The binder covers a patch of β-strands and neighbouring loops on an AIG2-like family protein from Varibaculum, where hydrophobic side chains lie among charged ones, many of them acidic.

The target sequence: MSTRYLPLFVYGTLKLGSRGFGSSLKAAVTEFAPAYLREASLYIGASYPMAIRSIGGTGIVGQILLVEQRLFEETLEELDEYEGYLGEGEPNNMYTRQIVRVEVFPDEDSTWEGPTQDVRAYAYMASADSFRENRGELVLSPSGDWENHEEEWEELSPSLEDTEDPNVDERFADDEDELDR

The starting binder, a nanobody numbered sequentially along its chain: QVQLVESGGGLVQAGGSLRLSCAASRRTFFILSMAWFRQAPGKEREFVAKIKFADSSTTYGDSVKGRFTISRDKGKNTVYLQMDSLKPEDTAVYYCAAKYITDSSGRFYYGEYWGQGTQVTVSS

Backbone model:
Amino acid sequence: MSTRYLPLFVYGTLKLGSRGFGSSLKAAVTEFAPAYLREASLYIGASYPMAIRSIGGTGIVGQILLVEQRLFEETLEELDEYEGYLGEGEPNNMYTRQIVRVEVFPDEDSTWEGPTQDVRAYAYMASADSFRENRGELVLSPSGDWENHEEEWEELSPSLEDTEDPNVDERFADDEDELDR
Amino acid sequence: QVQLVESGGGLVQAGGSLRLSCAASRRTFFILSMAWFRQAPGKEREFVAKIKFADSSTTYGDSVKGRFTISRDKGKNTVYLQMDSLKPEDTAVYYCAAKYITDSSGRFYYGEYWGQGTQVTVSS
């Protein structure tokens, strides 16, 4: 296998303690740290996030996960299946696995102080097609942090009902679907 | 380079207590976790305790759970092992270990450092 051994950047349901962080991932992950992805925006639906690369975006709060090296390839195969990643260039990808640069912080209590370490990591970012198809059911997260999704969804989702009025059919602008990277 | 410096070992009566310390000397800002292991003569190295820096969560080996407590100083790369209700079976060299990451010159590194160990002897 020619897949590089890198940490995983997770920001949604795969975060430690979240519903997608199942027993196999729990057994494979040896270390974690808080991390932040710049030039990205987090969109939230009722029960799921979609991350896109976005110049001037708020950034996305997440974690890096280090997988035990001997379990790495198997773990990626399982995550690809969980995220609906079928392969590079596949038209039906829900998310694409990308290499991103993230800022790693020393711990959860000191994320805004002291020096950081830039690290490359795999991340599952929404495919352009999947984002466009779901855009009408998503709101932009002001915090960029999935931990706030229930509160933000409750506050912001009523605007989606107004947007779904039959006379308003502007769910996407072409600029909003552009992924750079 | 990081150097791990252990201290606090010594001789103690059964039922007594000791507190071990381990400090990372410098330069690794991205320690992910620190742990204690021990090795008695003629035996394999045994996991004792681990603390993860991200959320301060802890894990213990079965033989020490309930008697030993690992903790850290926030803002410092120092951990402690409080050892209570010591038994002769706890006699061993105790080693501190740290796991770290770095990404230098476009290359990701994940590694660990080990201290030289400190002797703990529990007399019956």

The nanobody's three binding loops, CDR1, CDR2 and CDR3, converge on target Glu31, while its framework reaches target Asp107 and Asp109. Each variant is compared with the parent sequence, meaning the best design so far. All structures and outcomes here are computed predictions, so experiments might tell a different story.

## Positions 106 and 110

What do p.Gly106Pro and p.Tyr110Phe do to CDR3? Gly106 grazes target Arg4 and Arg120, while Tyr110 hydrogen-bonds to target Thr30 and rests against Glu31 and Leu66.

Predicted binding is sharply reduced, with no reliable placement of the binder. Proline restricts the backbone and phenylalanine lacks the hydroxyl, so either could be responsible.

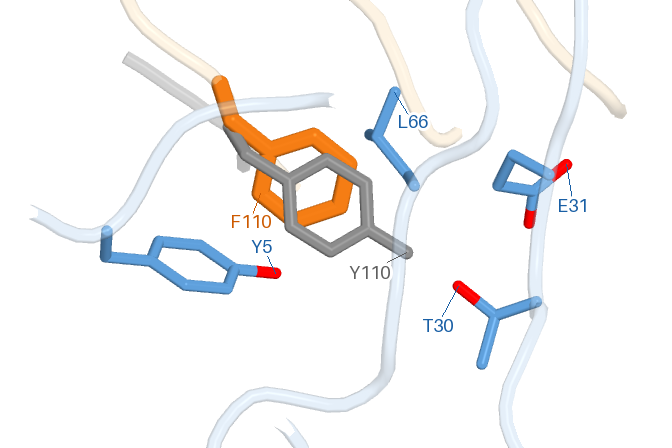
The p.Tyr110Phe change overlaid on the parent's pose, with the old side chain gray, the new one orange, and target Tyr5, Thr30, Glu31 and Leu66 blue. Dashes in these pictures mark polar contacts in a single prediction; the discussion ignores those that don't recur across predictions.

## Tyrosine at 33

How does p.Ser33Tyr fare in CDR1, where the serine hydrogen-bonds to target Glu31?

The predicted effect is strongly negative, and no dependable complex emerges. The ring is probably too bulky to reproduce serine's short-range bond.

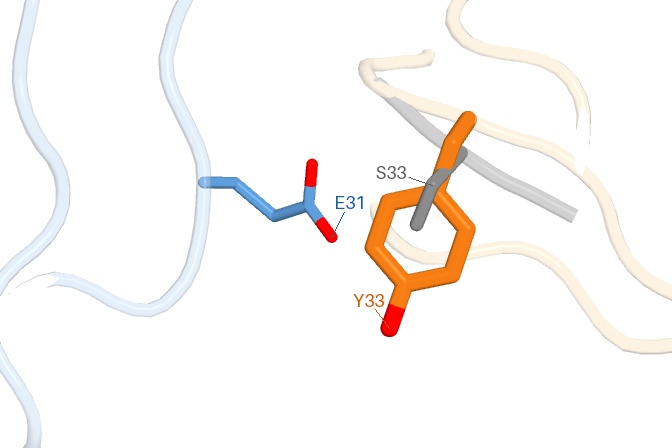
The p.Ser33Tyr change beside target Glu31.

## Isoleucine at 30

Phe30 in CDR1 lies against target Val104, Thr116 and Gln117. What follows from p.Phe30Ile?

Predicted affinity rises, and this variant becomes the parent sequence. Isoleucine keeps the same partners, and binder Thr28 and Thr102 gain hydrogen bonds to target Gln117, although binder Phe108 leaves target Leu66. A smaller hydrophobic residue may let the nearby loops settle closer.

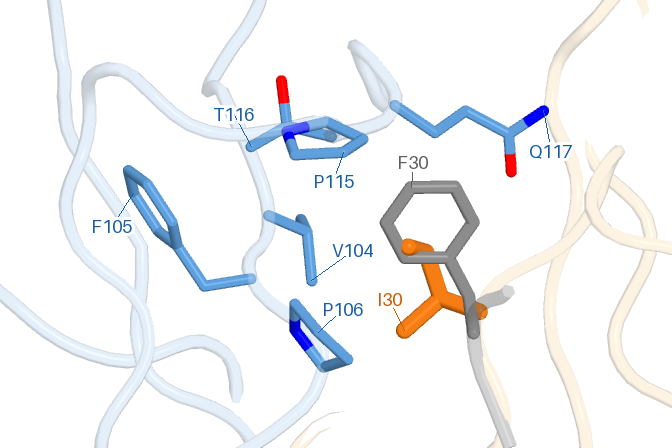
The p.Phe30Ile change with target Val104, Pro106, Thr116 and Gln117.

## Asparagine at 33

What happens to the serine's bond with target Glu31 under p.Ser33Asn?

Predicted binding is reduced. Asparagine keeps the bond and binder Tyr110 adds another, but binder Lys50 loses its salt bridge to Glu31, and binder Leu32 and Lys99 lose packing. The larger side chain seems to disturb its neighbours.

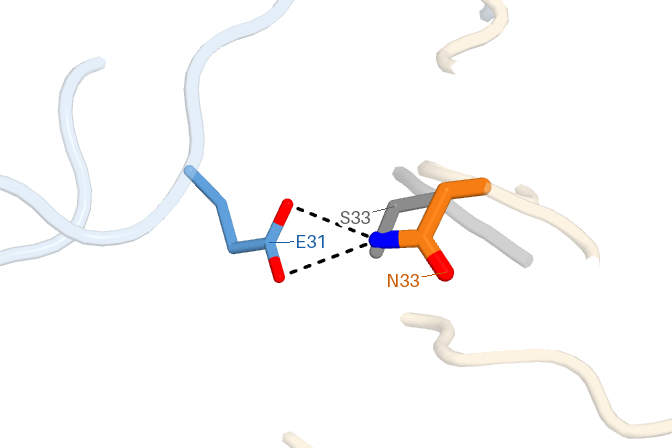
The p.Ser33Asn change next to target Glu31.

## Positions 53 and 101

Phe53 in CDR2 brushes target Pro106 and Asp107, and Ile101 in CDR3 sits against target Leu66. How do p.Phe53Glu and p.Ile101Pro fare together?

Predicted affinity falls steeply, leaving the binder's position uncertain. Glutamate may be repelled by the acidic target loop, or proline may distort CDR3.

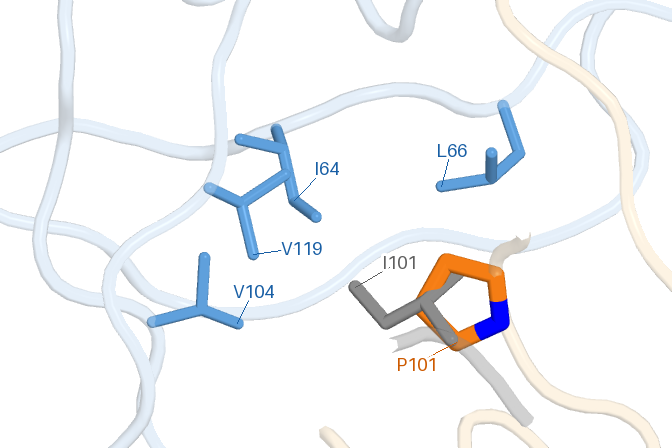
The p.Ile101Pro change overlaid on the parent's pose, with target Ile64, Leu66, Val104 and Val119.

## Phenylalanine at 52

What does p.Lys52Phe do in CDR2, where lysine only skims target Thr30, Glu31 and Phe32?

The predicted effect is positive, and the change is carried forward. The ring lies against target Glu31 and Phe32, and binder Lys50 gains a hydrogen bond to the backbone of target Thr30, while binder Thr28 loses its bond. This spot may prefer a nonpolar residue to a poorly paired charge.

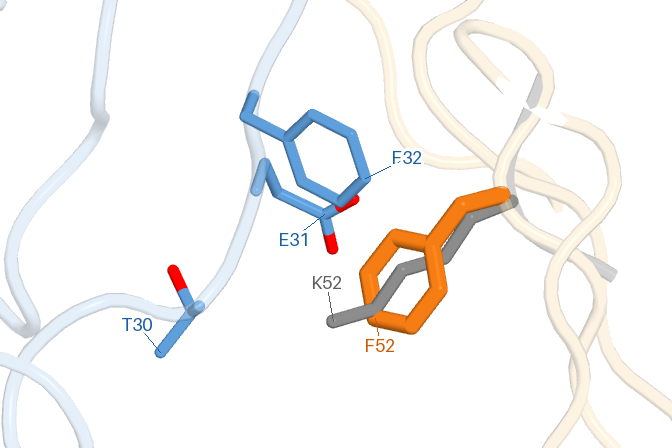
The p.Lys52Phe change with target Thr30, Glu31 and Phe32.

## Positions 33 and 106

Binder Ser33 bonds to target Glu31, and the backbone of binder Gly106 now bonds to target Arg120. What comes of p.Ser33Leu with p.Gly106Ala?

Predicted binding is greatly reduced, and no trustworthy arrangement appears. Leucine's side chain cannot hydrogen-bond, and alanine may restrict the CDR3 backbone, but their effects cannot be separated.

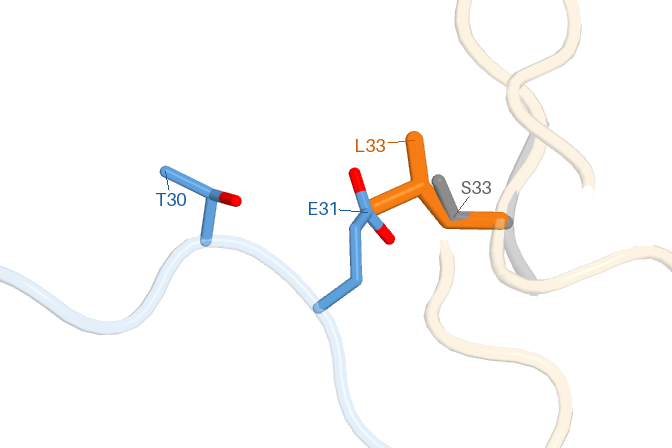
The p.Ser33Leu change overlaid on the parent's pose, near target Thr30 and Glu31.

## Positions 30 and 50

How does the interface respond to p.Ile30Tyr and p.Lys50Ser? Ile30 touches target Thr116 and Gln117, while Lys50 in CDR2 bonds to the target's Thr30 backbone and pairs with Glu31.

The predicted effect is heavily negative, with no clear binding position. Renewed bulk at 30, the missing salt bridge, or both could explain it.

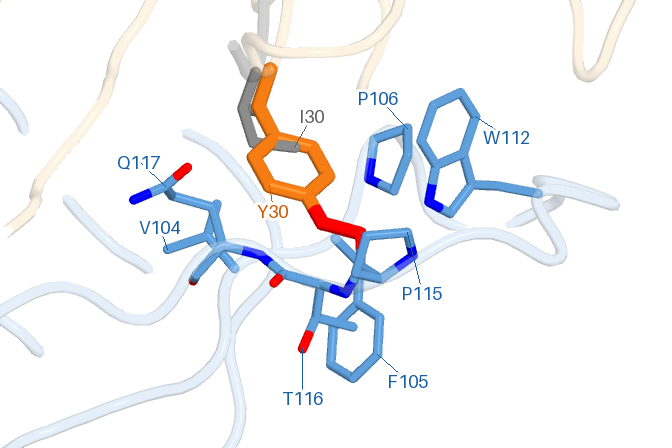
The p.Ile30Tyr change with target Val104, Trp112, Thr116 and Gln117.

## Positions 55 and 110

Asp55 in CDR2 rests on target Phe32, and Tyr110 in CDR3 on target Glu31 and Leu66. What do p.Asp55Tyr and p.Tyr110Leu bring?

Predicted binding is improved, so both enter the parent sequence. Tyr55 spreads across target Leu16, Phe32, Pro34, Gln63 and Glu108, and its backbone bonds to Glu108. Binder Ala54 gives up its own bond there and shifts onto target Pro34 and Asp107, while Leu110 keeps its predecessor's packing. Swapping a negative charge for a broad ring near an acidic loop plausibly helps, though neither change is tested alone.

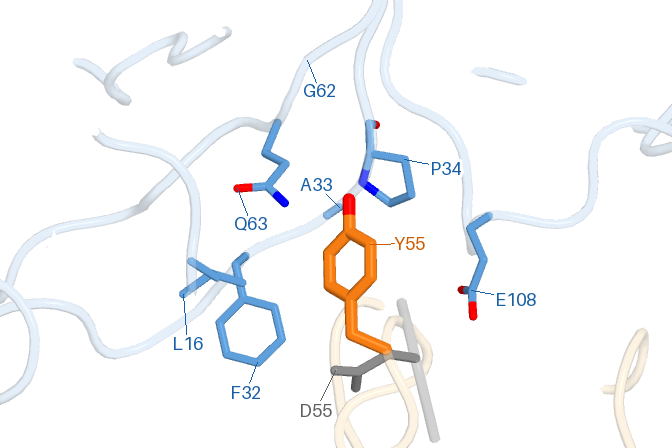
The p.Asp55Tyr change with target Leu16, Phe32, Pro34, Gln63 and Glu108.

## Alanine at 52

What happens when p.Phe52Ala removes the ring lying on target Glu31 and Phe32?

Predicted binding is essentially unchanged, and the parent sequence keeps Phe52. Alanine still reaches target Phe32. This suggests that the earlier gain owes more to removing lysine than to adding a ring.

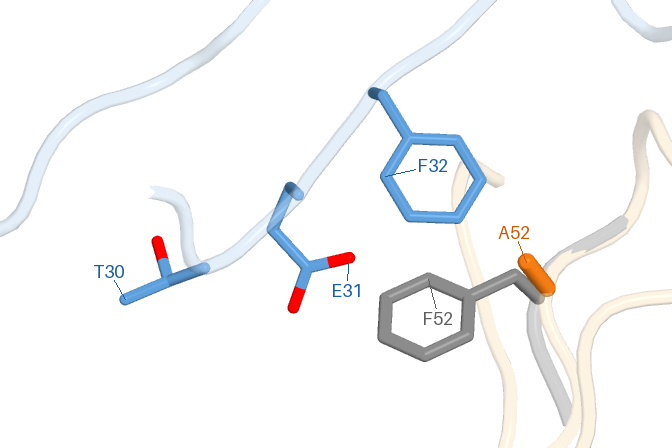
The p.Phe52Ala change beside target Thr30, Glu31 and Phe32.

## Positions 104 and 112

Neither Ser104 nor Glu112 in CDR3 touches the target consistently. Do p.Ser104Thr and p.Glu112Tyr matter?

They do: predicted affinity falls. The new residues make no lasting contact either, while binder Lys99 gains a salt bridge to target Glu31 and binder Leu110 loses its packing there. These contacts do not clearly explain the drop.

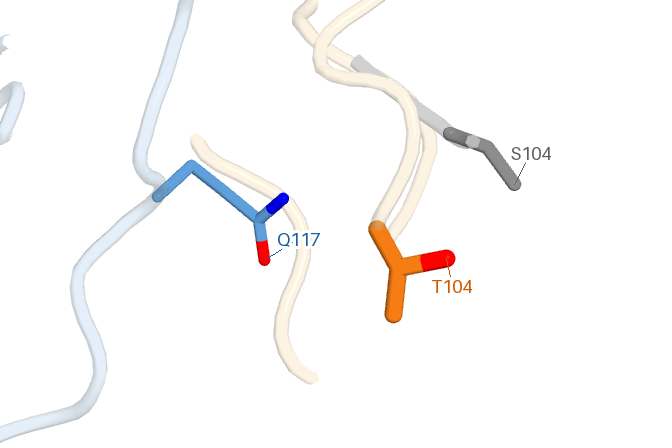
The p.Ser104Thr change with target Gln117.

## Glycine at 33

What is the effect of p.Ser33Gly, which removes the side chain bonded to target Glu31?

Predicted affinity falls a long way, and the binder cannot be placed with confidence. Given the other substitutions here, the position appears to need both small size and a hydrogen-bonding group.

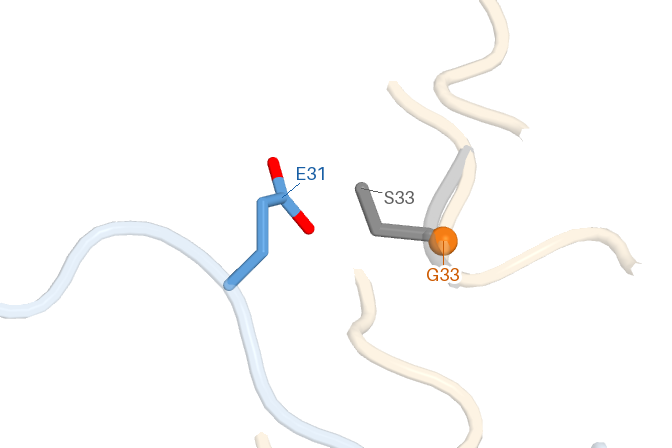
The p.Ser33Gly change overlaid on the parent's pose, beside target Glu31.

## Tryptophan at 108

Phe108 in CDR3 nestles against target Tyr5, Pro7 and Leu66. How does p.Phe108Trp compare?

The predicted effect is about neutral, so Phe108 stays. Tryptophan keeps those partners, adds target Leu6 and bonds to the backbone of target Tyr5. There seems to be room for either ring, but the extra contacts bring no evident gain.

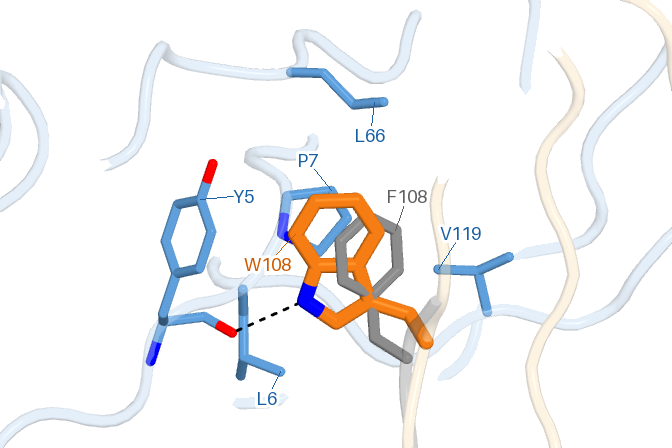
The p.Phe108Trp change with target Tyr5, Leu6, Pro7 and Leu66.

## Leucine at 54

What does p.Ala54Leu do in CDR2, where alanine meets target Pro34 and Asp107?

The predicted effect is negative. Leucine covers target Phe32, Ala33, Pro34 and Gln63, while binder Tyr55 loses its packing on Phe32, Pro34 and Gln63, despite a new hydrogen bond to Gln63. The two side chains probably compete for one surface.

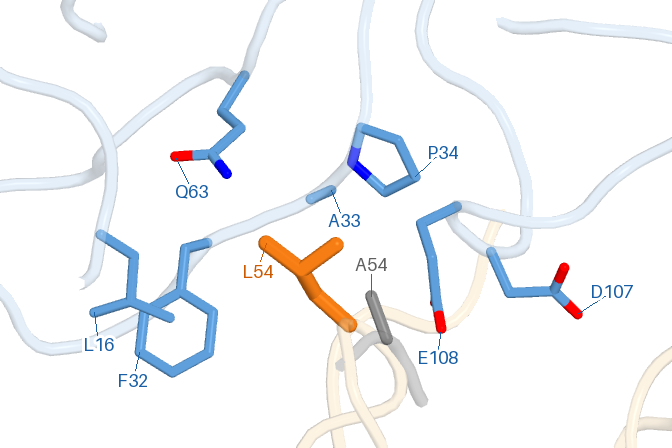
The p.Ala54Leu change with target Phe32, Ala33, Pro34 and Gln63.

## Positions 99 and 112

In CDR3, Lys99 leans on target Glu31, and Glu112 has no regular partner. Where do p.Lys99Ser and p.Glu112Tyr lead?

Predicted binding is roughly unchanged, and neither is kept. Ser99 hydrogen-bonds to target Glu31, Tyr112 grazes it, and binder Ile101 gains contact with target Val104 and Gln117. The new interactions may simply offset the lost one.

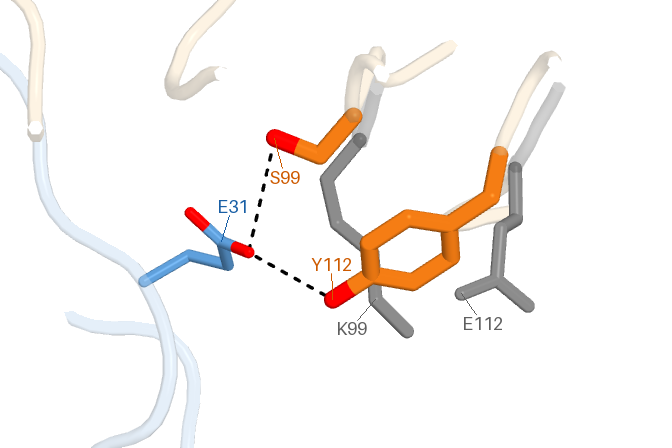
The p.Lys99Ser and p.Glu112Tyr changes around target Glu31.

## What this target wants

The best design carries p.Phe30Ile, p.Lys52Phe, p.Asp55Tyr and p.Tyr110Leu. Its predicted binding is greatly improved over the start, and its interface is modelled with confidence.

Its sequence: QVQLVESGGGLVQAGGSLRLSCAASRRTFIILSMAWFRQAPGKEREFVAKIFFAYSSTTYGDSVKGRFTISRDKGKNTVYLQMDSLKPEDTAVYYCAAKYITDSSGRFYLGEYWGQGTQVTVSS

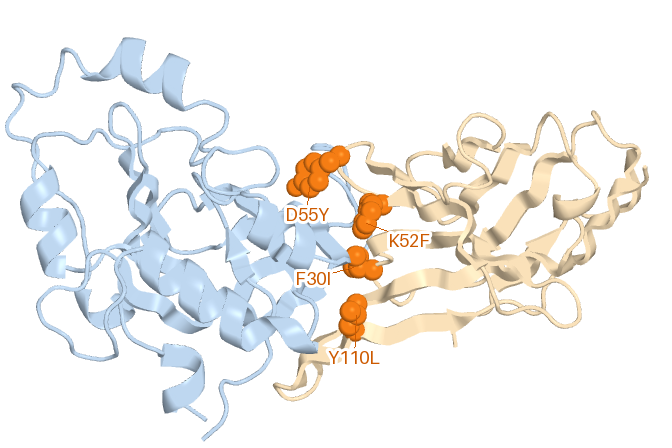
The whole final complex, with the target pale blue, the binder pale orange and side chains that differ from the start as orange spheres.

The predictions favor a precise polar arrangement around target Glu31, with a small hydrogen-bonding serine at binder position 33 and a salt bridge from binder Lys50. Over target Phe32 and Pro34, they favor a nonpolar residue at 52, a small one at 54 and tyrosine at 55, the last tested only alongside leucine at 110. Isoleucine suits position 30, beside target Thr116 and Gln117.

In CDR3, hydrophobic Ile101, Leu110 and an aromatic ring at 108 cover target Leu66. At the edges, binder Asp103 pairs with target Arg120 and binder Arg72 with target Asp107, though no variant tests either pair.

The predictions argue against replacing binder Ser33, crowding Tyr55 from position 54, or counting on extra contacts alone. Prolines at 101 and 106, tyrosine at 30 and loss of Lys50 also look risky, although each appears only together with another change.